Researcher: The target is a lysozyme inhibitor LprI family protein from Betaproteobacteria.

Target sequence: MHTGLLLVQQKNAVEERLVSKHHELVKIVSSSSSAEIKVDERLLAALKTQQSAWLKYRTEECELIGSLTGAGGTWPSTHANRCEVNHTEQRLDRVRSAIRCIEKIPIEKRLFEQNNCLQQLAPLTNK

Starting nanobody, numbered sequentially: QVQLVESGGGLVQAGGSLRLSCAASGSISSLGSVGWYRQAPGKQRELVAVIINLRTIAYADSVEGRSTISSDNAKNTVYLQLSSLKPEDTAVYYCNARSGLPRGSTNSEEYWGQGTQVTVSS

Modeller: All structures and binding changes here are computed predictions, not measurements.

Researcher: What do V50D, I57M and N107E do to the nanobody?

Modeller: They are expected to hurt badly. Binder Val50 originally rests against target Phe112, and Ile57 pairs its backbone with target Asp40. The mutant has no reliable pose. Burying a charge against Phe112 is a plausible cost, though the substitutions aren't separated.

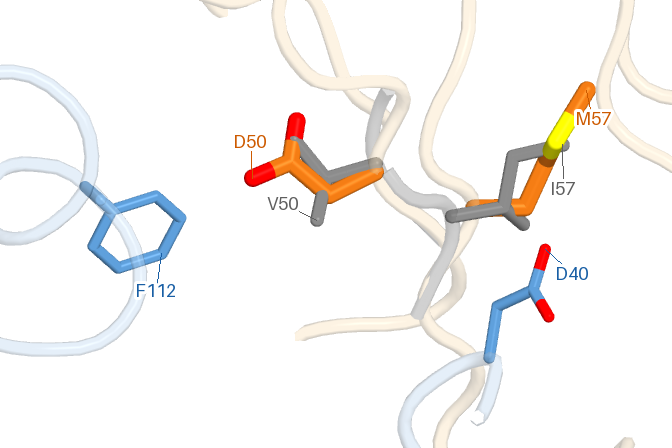
V50D and I57M on the earlier pose near Asp40 and Phe112, with old side chains gray, new ones orange and target residues blue. These views use one predicted model apiece and draw its polar contacts as dashes; only those that persist from model to model count as bonds in the text.

Researcher: And Y59V, N107Q and S108N?

Modeller: Predicted binding is reduced. In the starting design, binder Tyr59 makes a backbone hydrogen bond with target Lys38, and Ser108 hydrogen-bonds to target Glu113. The mutant isn't placed confidently, so their replacements' contacts are unknown.

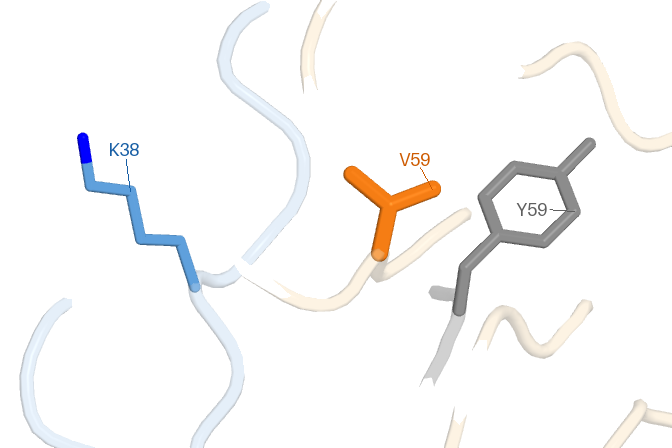
Y59V beside target Lys38.

Researcher: What about Y59F with S108A?

Modeller: That comes out behind in the prediction, again with an uncertain pose. Both substitutions remove a hydroxyl, and alanine cannot reproduce serine's side-chain bond to target Glu113, which may contribute.

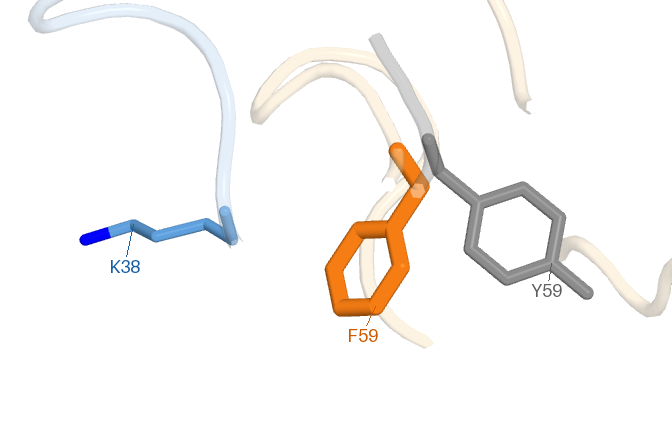
Y59F beside target Lys38.

Researcher: How does R55N with S108H fare?

Modeller: It is predicted to destabilize the complex. Asparagine removes the binder's positive charge near target Arg42, while histidine puts a larger group by Glu113. Without a trustworthy pose, the loss is unexplained.

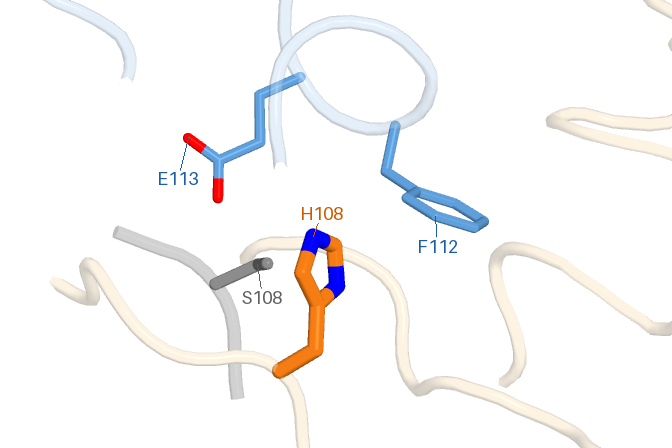
S108H near target Phe112 and Glu113.

Researcher: Take I52F, Y59T and N107Y.

Modeller: They are expected to hurt. Binder Ile52 sits against target Leu111 and Phe112, where a rigid ring might fit poorly. That is only an inference, since the mutant's placement is unclear.

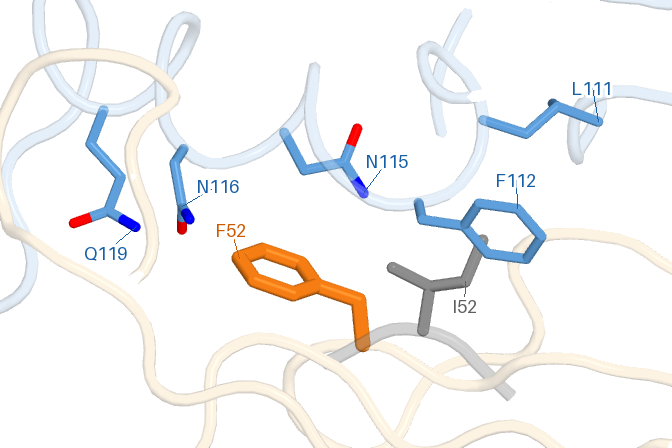
I52F near target Leu111, Phe112 and Asn115.

Researcher: Suppose R98H is paired with S108H.

Modeller: Predicted binding is reduced. The original CDR3 residues, Arg98 and Ser108, meet target Phe112 and Glu113 respectively. The histidines yield no dependable pose here, so I can't say what they touch.

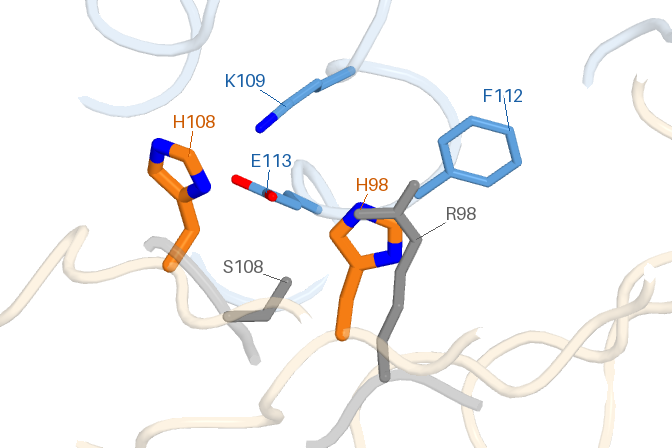
R98H and S108H near target Lys109, Phe112 and Glu113.

Researcher: What happens with I52K, P102A and S105A?

Modeller: The mutant comes out far behind in the prediction, with no settled pose. Lysine brings charge to the target's hydrophobic Leu111 and Phe112. The alanines may also reshape the binder loop whose backbone bonds to target Asn116.

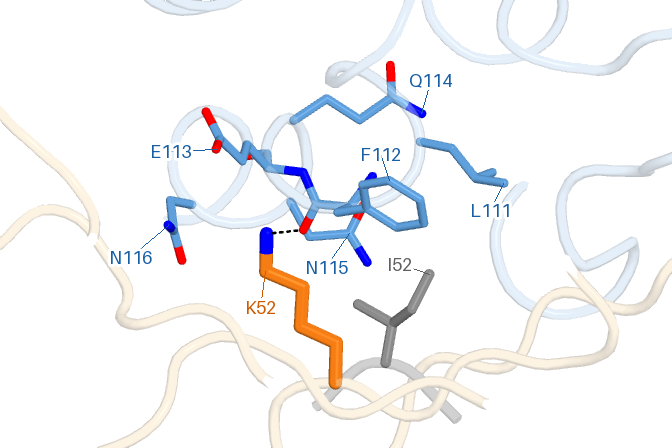
I52K near target Leu111, Phe112 and Asn115.

Researcher: And I57F with S108Y?

Modeller: These are predicted to destabilize the complex. Bulky rings replace the binder residues that hydrogen-bond to target Asp40 and Glu113. Crowding is possible, but the pose is too doubtful to show it.

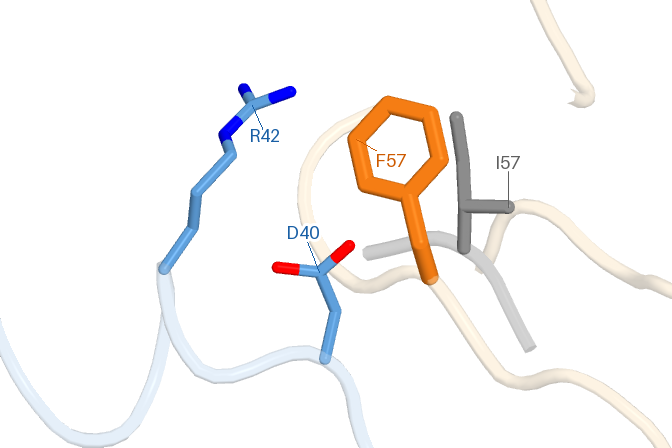
I57F near target Asp40 and Arg42.

Researcher: How about R98Y and P102H?

Modeller: Predicted binding is sharply reduced, and no convincing pose emerges. Binder Arg98's contact with target Phe112 is at stake, and losing proline may loosen the loop that reaches target Asn116.

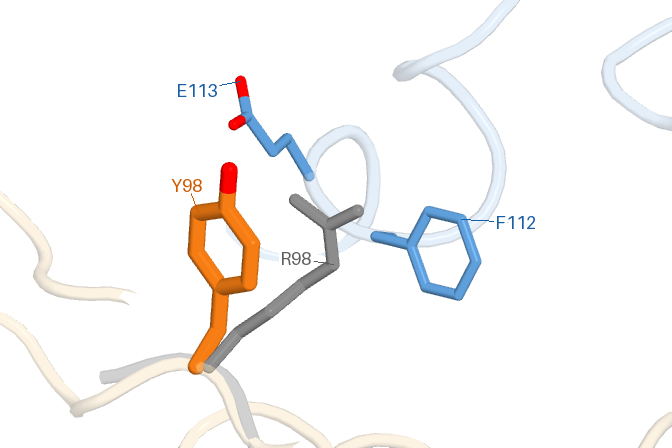
R98Y on the earlier pose, near target Phe112 and Glu113.

Researcher: What does R55N with Y59W give?

Modeller: It is expected to help greatly and becomes the running best. Binder Trp59 keeps the backbone bond to target Lys38 and now also lies against Lys38, Val39 and Asp40. Asn55 only grazes target Asp40, but the like-charge pairing with Arg42 is gone. Binder Thr56 gains a hydrogen bond to target Asn115, while Glu64 leaves Lys38.

Broader packing and less repulsion probably explain the gain. R55N also appeared in a losing mutant, and neither substitution is tested alone.

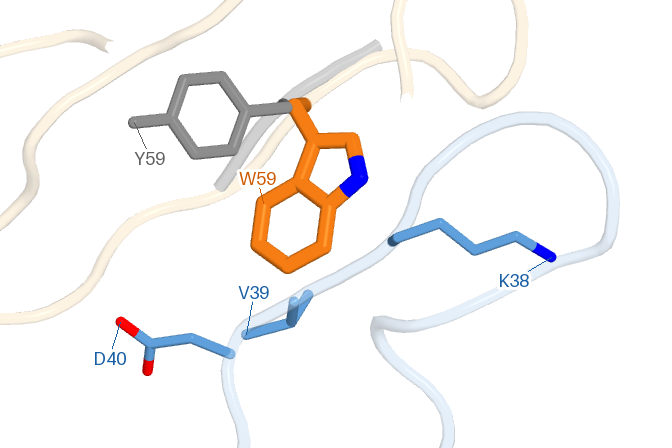
Y59W beside target Lys38, Val39 and Asp40.

Researcher: On that background, what about R98H, R103G and S108H?

Modeller: Predicted binding is improved, so these carry forward into the running best. Binder His98 keeps the contact with target Phe112 and adds Lys109. His108 still hydrogen-bonds to target Glu113, but also packs against it, Ile105 and Pro106, and makes a backbone bond to Lys109. Position 103 goes from a marginal contact to no steady one.

Binder Tyr37 and Leu47 join in around target Phe112, although Asp61 loses its salt bridge to target Lys38. The same histidines lost earlier, so they seem to depend on context, perhaps glycine's flexibility or the CDR2 substitutions.

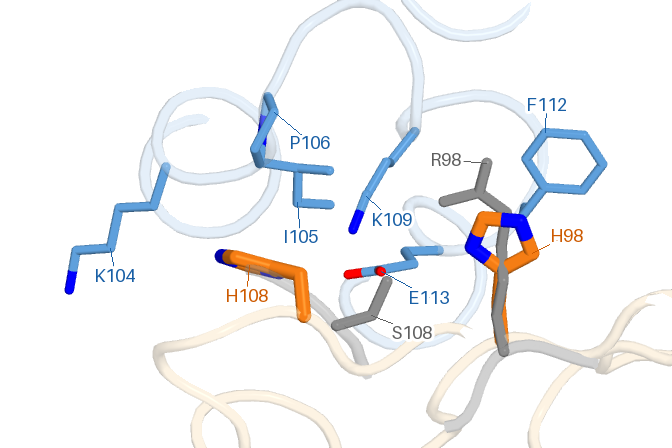
R98H and S108H near target Ile105, Pro106, Lys109, Phe112 and Glu113, with the old binder laid onto the new pose.

Researcher: What follows from I57T, W59Y and P102S?

Modeller: They are predicted to destabilize the complex severely, leaving its pose unresolved. Restoring tyrosine probably gives up tryptophan's packing along target Lys38 to Asp40. Binder Ile57, whose backbone bonds to Asp40, and the lightly touching Pro102 change too, so the cause is uncertain.

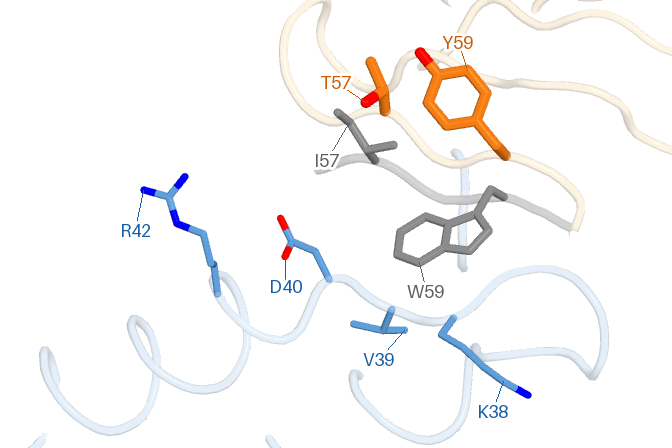
I57T and W59Y near target Lys38, Val39, Asp40 and Arg42.

Researcher: And T56P with L101Y?

Modeller: That falls far behind the running best in the prediction. Binder position 56 loses its hydrogen bond to target Asn115 and merely brushes Asp40. Ile52 comes off target Leu111 and Phe112, and Asn53 loses its bond to Asn116. Tyr101, like leucine, hardly reaches target Asn116. Proline may distort CDR2, and gains elsewhere, including the restored Asp61 salt bridge, don't compensate.

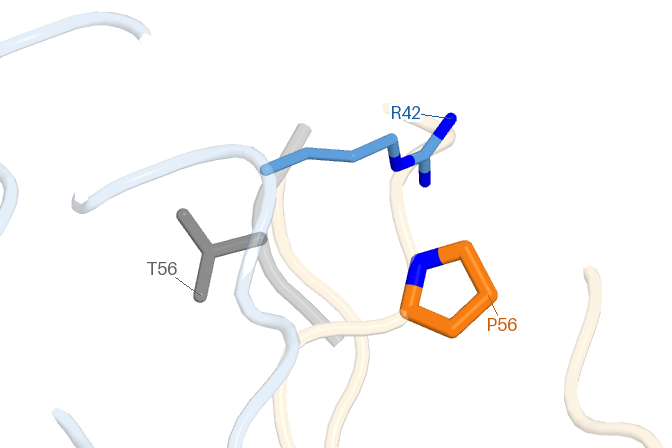
T56P near target Arg42, with the old binder laid onto the new pose.

Researcher: How do S99V, G100D and L101K compare?

Modeller: They are expected to hurt considerably. Binder position 99 loses its backbone bond to target Asn116. Asp100 bonds to that residue instead, and Lys101 stays peripheral. Binder Ile52 also leaves target Asn115, and His98 leaves Lys109, suggesting that the loops shift unfavorably.

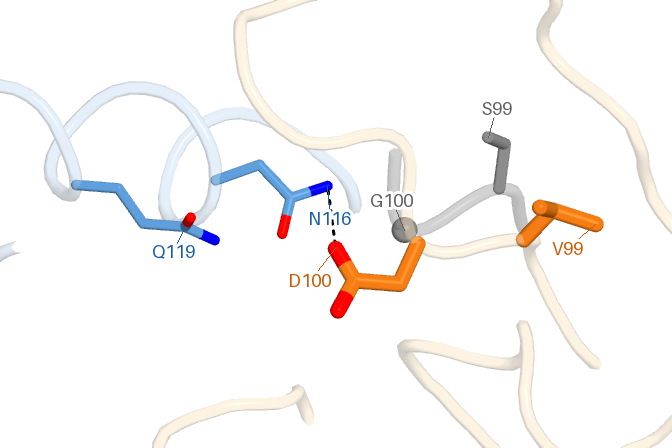
S99V and G100D near target Asn116 and Gln119.

Researcher: What about T56S, S99N and L101F?

Modeller: Predicted binding is reduced. Binder Ser56 touches target Leu43 instead of bonding to Asn115, despite keeping a hydroxyl. Asn99 loses the backbone bond to target Asn116, which Phe101 only skims. Binder Tyr37 and His98 lose contact with target Phe112 and Lys109 respectively. Even modest substitutions seem able to disturb this network.

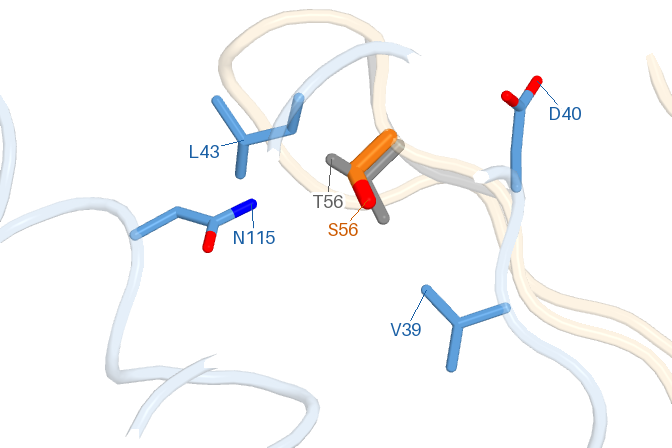
T56S near target Val39, Asp40, Leu43 and Asn115.

Researcher: And A58P with E110D?

Modeller: The pair comes out far behind in the prediction, with no reliable pose. Binder Ala58 nestles against target Val39 and Leu111, and proline could disrupt the backbone pairing on either side. Aspartate may be too short for binder Glu110's salt bridge to target Lys109.

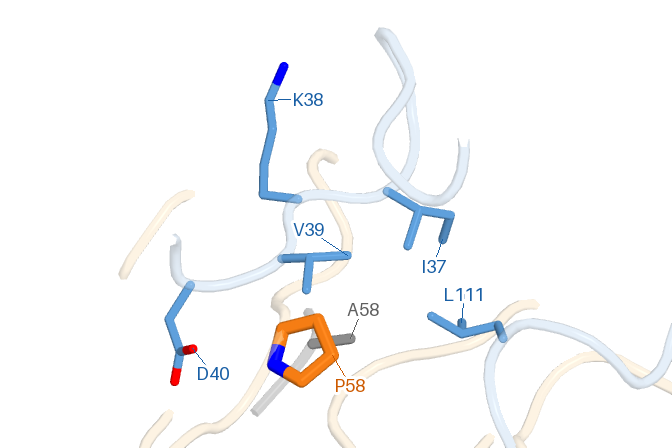
A58P on the earlier pose, near target Lys38, Val39, Asp40 and Leu111.

Researcher: Which design is best overall?

Modeller: The one carrying R55N, Y59W, R98H, R103G and S108H. It has a confident modelled interface and is far ahead of the start in predicted binding.

Final sequence: QVQLVESGGGLVQAGGSLRLSCAASGSISSLGSVGWYRQAPGKQRELVAVIINLNTIAWADSVEGRSTISSDNAKNTVYLQLSSLKPEDTAVYYCNAHSGLPGGSTNHEEYWGQGTQVTVSS

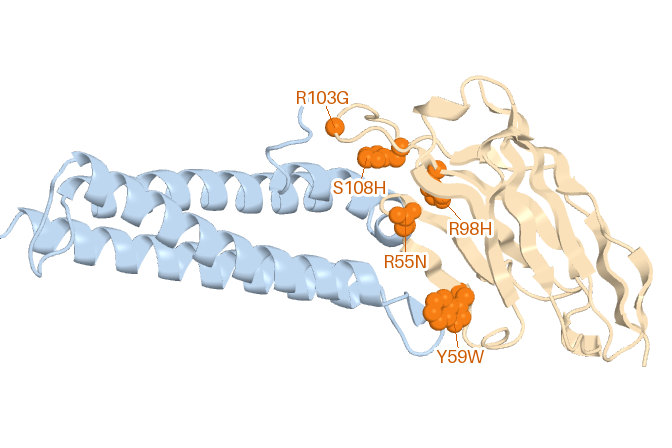
The final complex, with the target pale blue, the binder pale orange and side chains that differ from the start as orange spheres.

Researcher: What does this target want from a binder?

Modeller: The predictions favor backbone pairing along target Glu36 to Asp40 through binder positions 57, 59 and 61, with a broad tryptophan at 59 and a small alanine at 58. Around target Leu111 and Phe112, they favor hydrophobic side chains: binder Tyr37, Leu47, Val50 and Ile52.

Target Asn115 and Asn116 take hydrogen bonds from binder Asn53, Thr56 and the Ser99 backbone. Target Lys109 and Glu113 suit binder His98, His108 and an acidic Glu110, though the histidines come out ahead only alongside Asn55, Trp59 and Gly103.

The likely things to avoid are charge at binder positions 50 and 52, proline at 56 or 58, replacing Ser99, and positive charge facing target Arg42. Each is an inference from substitutions made in combination.